# Minibinder substitutions against a WYL domain-containing protein

Our target was a WYL domain-containing protein from Enterobacteriaceae.

Target sequence: MPIEGEAGCGYRLLAGYDLPPLMLTTGEVEAVIAALRMVQTWSGETLAKSAESVHEKLLAVLTPEKRRVAERSRIISPNFNKFPQVKARFDLFHSAIDKCQVVHLLYEDEKGELTERDIHPLGLSFWGEVWLLVAWCEARNDYRSFRLDRCRDIHLTGNVFQERHDRSLQAFIALQKAKGYLPEK

Starting binder: DEKLKKRLKELAKQMKTENEIRVQYIEAVYNGEEPPYSDEQFQNADIAYHQLMQEHMEVQAELN

Predicted structure:
């Protein structure tokens, strides 16, 4: 890993390198491998492909001992209900969050009733095998969370929404913490 | 190996049961609705879920 340093200013990365060489312990290697496996299992296809790429890059630069730790890791992500539709929903919402795109959602609530609304996707919260989308719901004029496994139809409206400090994932989290309802990580 | 694989399936079912309690509680809280479980039931399910996850990882390690 090429690193360049100048007197009095420390060092900087050469063009084409984003990070200095990393000195990972065996425990840190295993933690990264476990995280990458979880991402590959539970996230959408785009992020899973990025996780696979990181995994390959990591194996290529590890010492033989640490590569053996990575290859022999006994930490796996259980997946007994892998659904391609949830992965596609993740990809759409993840992109819509990034681009502030308004989404039209057909949602099946806990009673099995189908309803439609336009939403502003704000963030994704992982709860074991279930993703919750945190969004601003236009019909409610308030936040609402949606289980990805209950999103029956999703499409972009073609509209964008304005990022607002008072209508954001961060504002939502602060509100939940103030109510004492947001669990520790 | 068949006993271990059977145990993994049992653990996965138990994890799913506990996680559904966690998710229903959090979804209601996030939506400003009355949770269908008490705070204690949520905490117990959370503890159980993580204990089951740890055991699942240990059993899988024995298979590998």
């Amino acid at each position: 890993m090429p690193i360049e340093g100048e007197a009095g200013c420390g060092y900087r990365l050469l063009a084409g390198y984003d990070l200095p060489p990393l000195m990972l312990t065996t425990g840190e290697v295993e933690a990264v491998i476990a995280a990458l496996r979880m991402v590959q299992t539970w996230s959408g296809e785009t992020l899973a492909k990025s996780a696979e790429s990181v995994h390959e890059k990591l194996l290529a630069v590890l010492t033989p001992e640490k590569r053996r730790v990575a290859e022999r890791s006994r930490i796996i992500s259980p997946n007994f209900n892998k659904f391609p539709q949830v992965k596609a929903r993740f990809d759409l919402f993840h992109s819509a969050i990034d681009k502030c795109q308004v989404v039209h959602l057909l949602y099946e609530d806990e009673k099995g009733e189908l309803t439609e609304r336009d939403i502003h996707p704000l963030g994704l919260s992982f709860w074991g095998e279930v993703w919750l989308l945190v969004a601003w719901c236009e019909a409610r004029n308030d936040y609402r969370s949606f289980r990805l496994d209950r999103c029956r139809d999703i499409h972009l409206t073609g509209n964008v929404f304005q990022e607002r400090h008072d209508r954001s994932l961060q504002a939502f989290i602060a509100l939940q913490k103030a109510k004492g309802y947001l669990p520790e990580k | 190996d068949e006993k271990l694989k059977k145990r993994l399936k049992e653990l996965a079912k138990q994890m799913k049961t506990e996680n559904e309690i966690r998710v229903q509680y959090i979804e209601a809280v996030y939506n400003g609705e009355e949770p269908p479980y008490s705070d204690e039931q949520f905490q117990n399910a959370d503890i159980a879920y993580h204990q089951l996850m740890q055991e699942h990882m240990e059993v899988q390690a024995e298979l590998n």

Every structure and binding effect here was computed, and none is an experimental finding.

## 1. Y30W

We began in the binder's first helix, where Y30 lay against the target's L132, V134, S145, F172, Q176 and L182. With tryptophan there, predicted binding improved, and this mutant became the working design.

W30 gave up S145 but kept the rest and reached target S125 and W127, while binder F42 lost touch with W127. The larger ring probably filled this mostly hydrophobic pocket better.

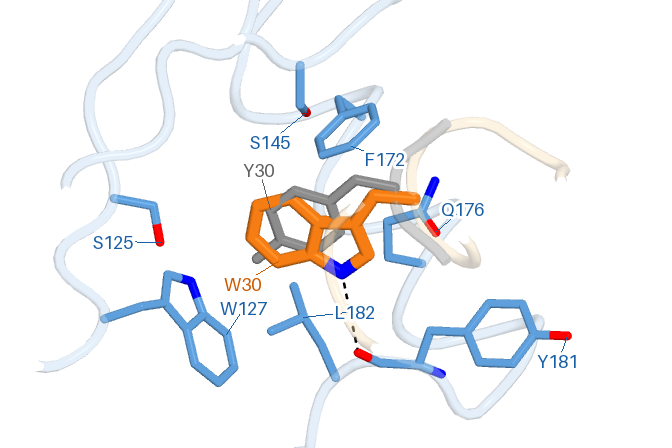
Y30W, with the old side chain in gray, the new one in orange, and target residues including W127, F172 and L182 in blue. In every panel, a dashed line is a polar contact in that particular model; the text goes by what most predictions agree on, which may be fewer bonds.

## 2. I26A, V29I and M53Q

Binder I26 rested on target W127 and V29 on target Y181, while M53, in the second helix, had no steady partner. This mutant was far less likely to bind, by the model.

It could not be placed reliably on the target. Trimming I26 may have removed useful hydrophobic cover from W127, but the substitutions could not be judged separately.

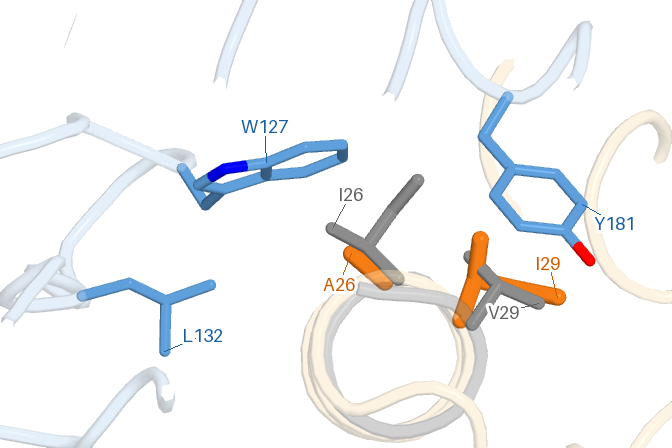
I26A and V29I beside target W127, L132 and Y181.

## 3. V29A

Next, the binder's valine against target Y181 was shortened to alanine. Predicted binding was essentially unchanged, so the working design kept valine.

A29 still touched Y181, as binder I26 now did too. A methyl group seemed enough here.

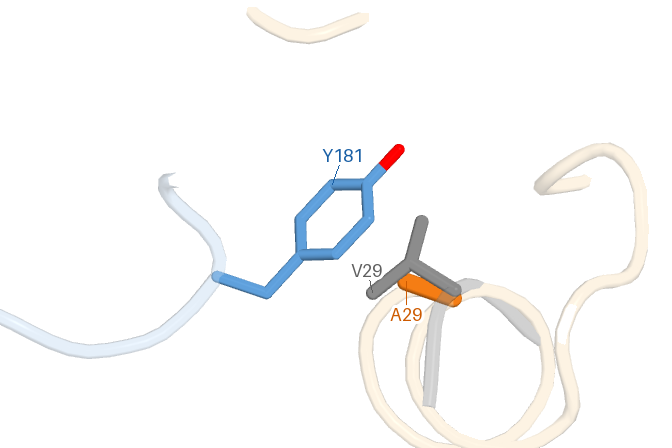
V29A beside target Y181.

## 4. E27P

Binder E27 hydrogen-bonded to target Y107, lay along R147 and formed a salt bridge with R150. Proline in its place reduced predicted binding and was not kept.

P27 touched only target L132. Losing those polar partners probably mattered, and proline, lacking a backbone NH, may also have strained the helix.

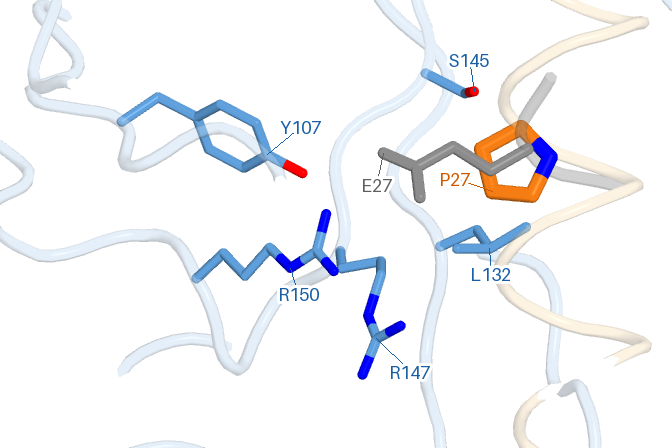
E27P among target Y107, L132, R147 and R150.

## 5. N19I, V29F and H56G

Binder N19 hydrogen-bonded to the backbone of target W127 and touched G128. V29 met target Y181, and H56, in the second helix, met P78 and F80. Predicted binding fell sharply.

No dependable complex emerged. Isoleucine's side chain cannot hydrogen-bond, phenylalanine might crowd Y181, and glycine removes a ring and loosens a helix. Any of these could have contributed.

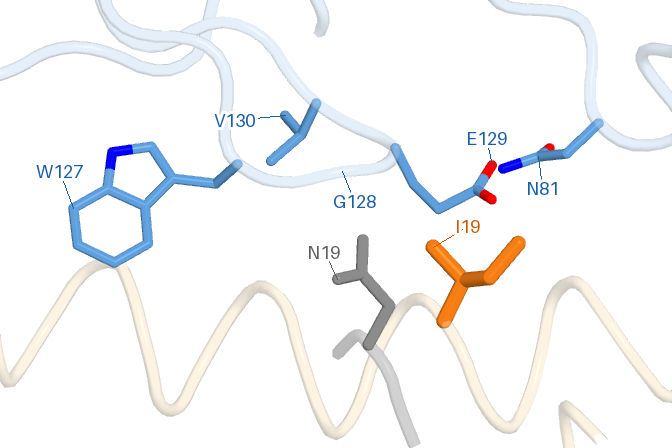
N19I near target W127, G128 and E129.

## 6. E27Y, V29A and Q60R

Here the binder's E27 had its target partners Y107, R147 and R150, V29 leaned on Y181, and Q60, late in the second helix, touched I76. The model judged this mutant more likely to bind, and all three substitutions entered the working design.

Y27 kept the hydrogen bond to Y107 and lay against F146 and R147, without the salt bridge. A29 and R60 retained their predecessors' partners. An aromatic face with a polar tip plausibly suited position 27, especially as V29A alone had been neutral, but R60 may have shared the credit.

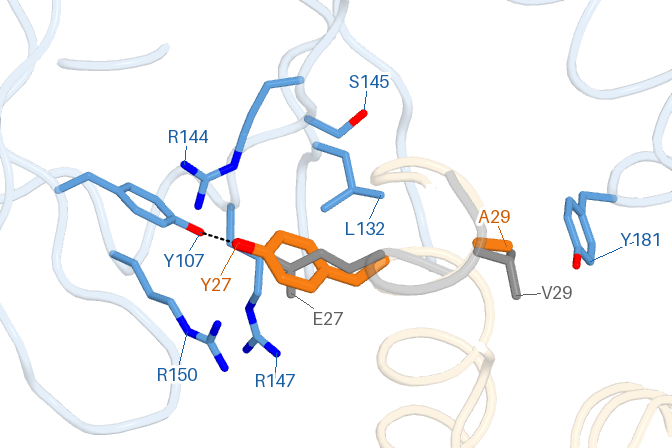
E27Y and V29A, with target Y107, R147, R150 and Y181.

## 7. N31K

At the end of the first helix, binder N31 hydrogen-bonded through its backbone to target R140, bonded to the backbone of S145, and touched R144. Lysine greatly reduced predicted binding.

The model found no convincing placement, and this time a single substitution was responsible. A short, neutral amide likely fitted the edge of the target's strand, whereas lysine brought extra length and positive charge near arginines.

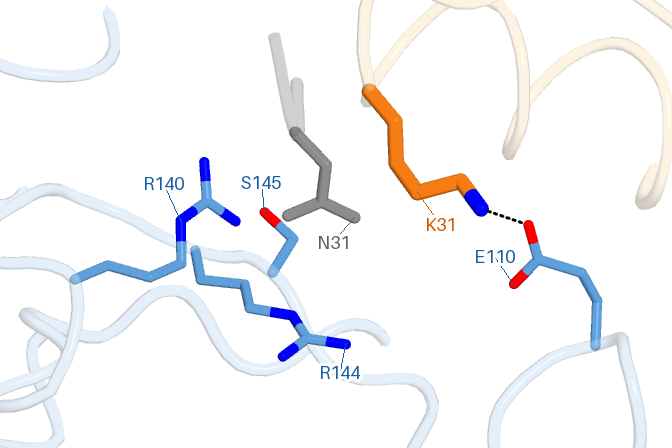
N31K among target E110, R140, R144 and S145.

## 8. R22Q and W30D

In the binder's first helix, R22 only grazed target W127 and G128, while W30 filled the pocket around L132, V134 and F172. This pair was less likely to bind, by the model.

Q22 had no lasting contact. D30 hydrogen-bonded to target S145 and still touched F172, but left the rest of the pocket. A small charged group replacing a large ring was the likelier cause, though it was not tested alone.

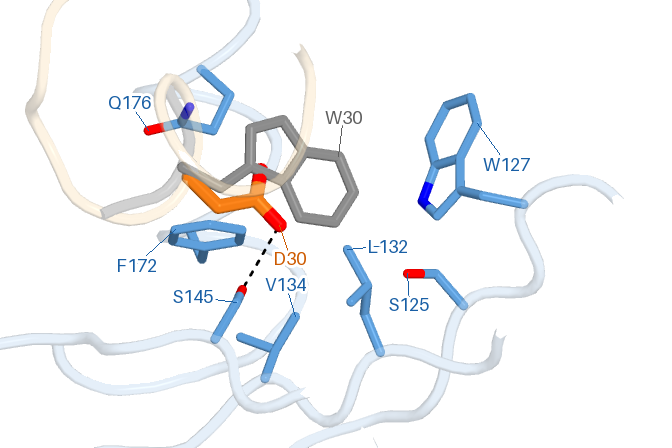
W30D with target W127, L132, V134, S145 and F172.

## 9. R22L, Y27D and F42I

Binder R22 skimmed target W127, F42 in the second helix rested on it, and Y27 engaged Y107, F146 and R147. Predicted binding was reduced.

L22 settled against W127, while I42 lost it. D27 hydrogen-bonded to target S145 and stayed beside R147, but lost Y107 and F146. Aspartate may have been too short to reach Y107 as glutamate and tyrosine had, although the loss at position 42 offered another explanation.

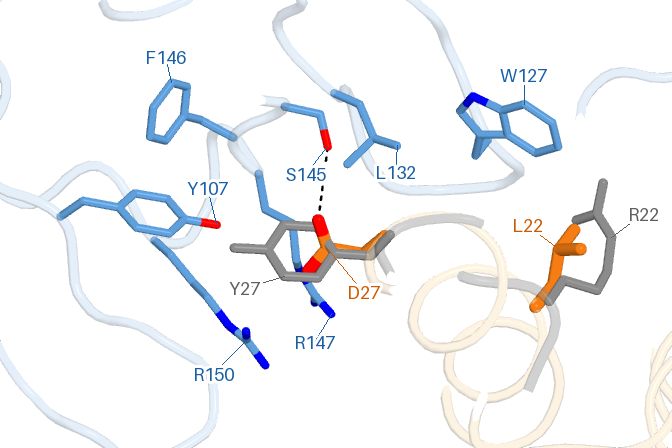
Y27D and R22L, with target Y107, W127, S145, F146 and R147.

## 10. R22H, F42M and N64E

This mutant again changed binder R22 and F42 beside target W127, along with the terminal N64, which brushed target R74. Binding became much less likely, by the model.

The complex was too uncertain to read. F42's ring may have supported the interface, but the modest original contacts did not explain so large a drop.

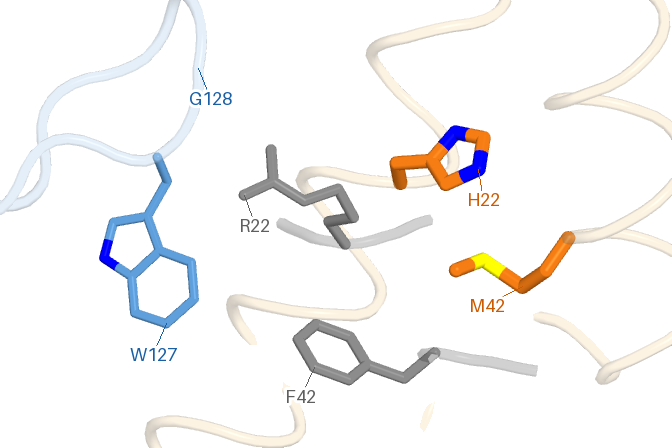
R22H and F42M near target W127 and G128.

## 11. A29L and N31K

Binder A29 sat against target Y181, and N31 met R140, R144 and S145. Predicted binding dropped steeply.

There was no trustworthy bound arrangement. Since N31K alone had done the same, we learned little about leucine at position 29.

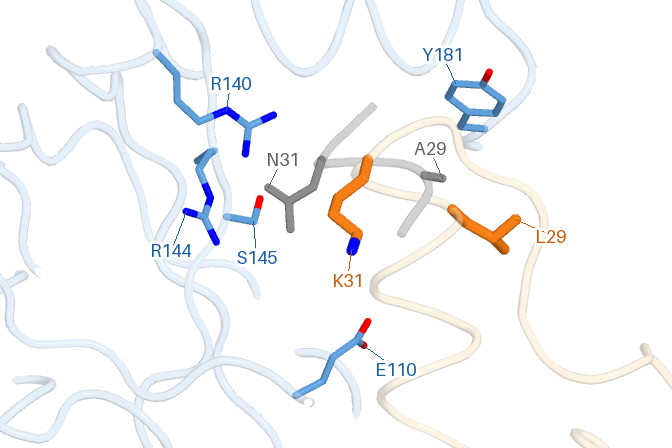
N31K and A29L, with target R140, R144, S145 and Y181.

## 12. N19Y, Y27K and H56L

Binder N19 bonded to the backbone of target W127, Y27 met Y107, F146 and R147, and H56 lay against P78 and F80. The model rated this combination far less likely to bind.

Its position on the target was unresolved. Lysine near target R147 and R150 may have been repelled, and tyrosine may have been too bulky for N19's place, but neither was isolated.

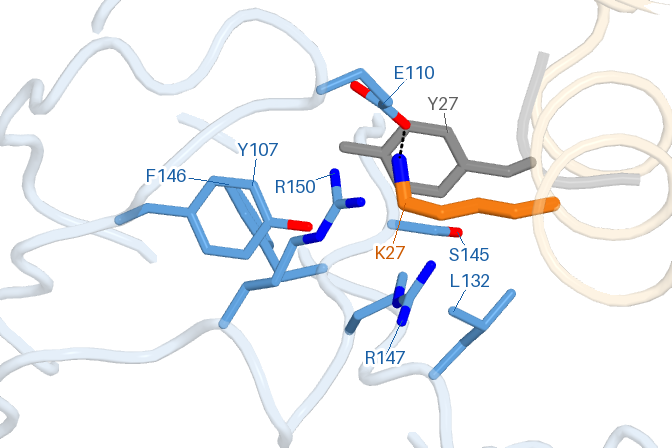
Y27K among target Y107, F146, R147 and R150.

## 13. H56Y

Now the binder's histidine against target P78 and F80 alone became tyrosine. Predicted binding stayed about level, and the working design kept histidine.

Y56 touched the same residues, suggesting that either ring could cover this nonpolar patch.

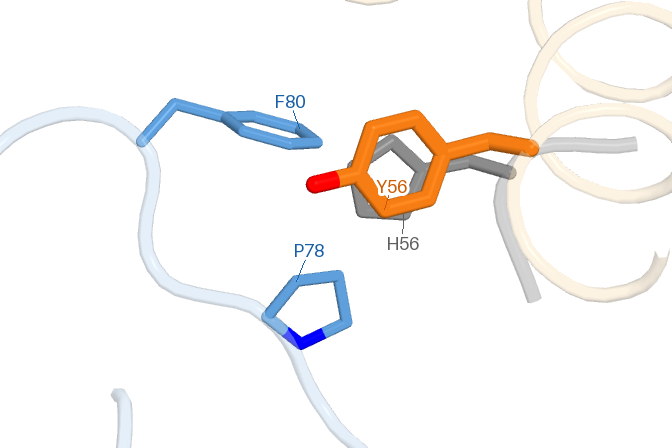
H56Y beside target P78 and F80.

## 14. R22M

Binder R22, with its faint contact to target W127 and G128, became methionine. Predicted binding improved, and M22 joined the working design.

M22 itself had no steady target contact. Nearby, binder N19 gained contact with G128 and a hydrogen bond to the backbone of E129. Removing arginine may have let this region settle, but those gains also appeared in mutant 8, so the contacts did not fully explain the result.

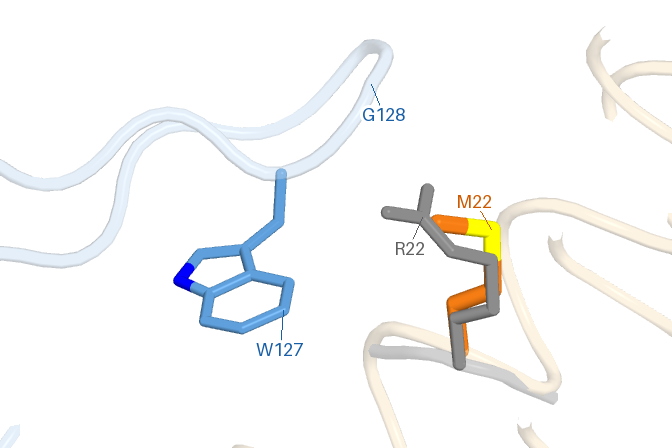
R22M near target W127 and G128.

## 15. N31S and Y49H

Binder N31 hydrogen-bonded to the backbone of target S145. Y49, in the second helix, touched target G128 and hydrogen-bonded to E129. Together, these substitutions cut predicted binding severely.

The model could not settle on a complex. Both replacements were polar but shorter, so either may have fallen short of its partner.

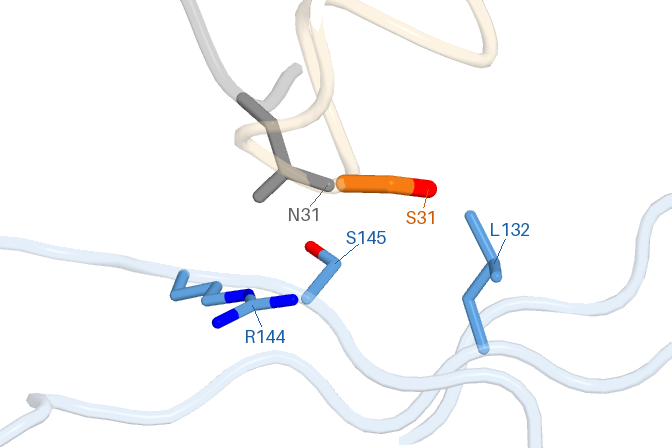
N31S near target L132, R144 and S145.

## 16. K16G and H56Y

Binder K16, in the first helix, lightly brushed target N81 and E129, while H56 now touched only F80. This mutant was more likely to bind, by the model, and both substitutions were kept.

G16 made only faint contact with target K82 and E129. Y56 covered both P78 and F80, and binder M53 also reached P78. H56Y had been neutral before M22 arrived, so the gain could have come from removing the lysine, from tyrosine in its new setting, or from both.

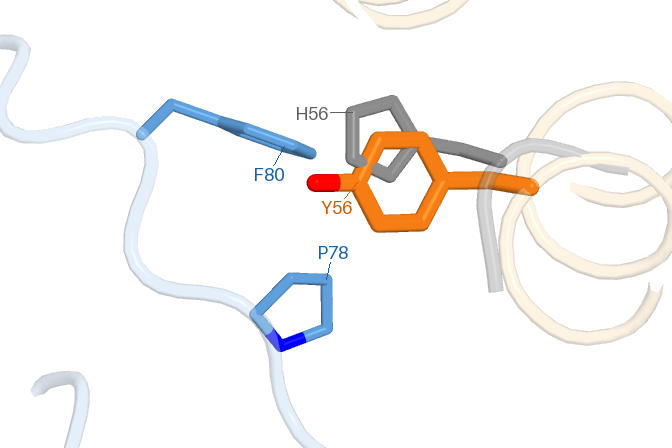
H56Y against target P78 and F80.

## What the predictions favored

Mutant 16 was the best overall, with a confidently modelled interface and predicted binding far better than at the start. It carried K16G, R22M, E27Y, V29A, Y30W, H56Y and Q60R.

Final binder: DEKLKKRLKELAKQMGTENEIMVQYIYAAWNGEEPPYSDEQFQNADIAYHQLMQEYMEVRAELN

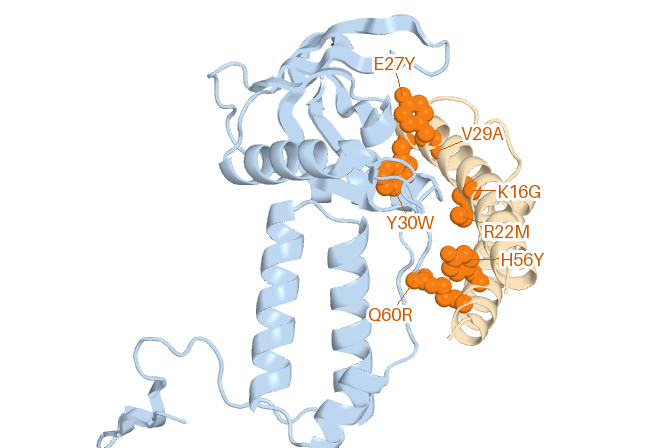
The final complex, with the target pale blue, the binder pale orange, and side chains that differ from the start as orange spheres.

So what did this target want? The predictions favored a large aromatic at binder position 30, with tryptophan filling the pocket of target W127, L132, V134, F172 and L182. At binder position 27, they favored a side chain long enough to hydrogen-bond to target Y107, with tyrosine in the best design. Asparagine at binder position 31 suited the backbone of target S145. Alanine sufficed at position 29, and methionine beat arginine at 22.

Support came from binder E20's salt bridge to target R147, N19 and Y49 bonding to the target's W127 to E129 loop, I26 against W127, and a ring at position 56 over P78 and F80. Of these, only position 56 was changed on its own.

The clearest things to avoid were lysine at binder position 31 and proline at 27. With less certainty, because other substitutions came along, the predictions also disfavored aspartate at 30, aspartate or lysine at 27, and giving up N19, I26, F42 or Y49.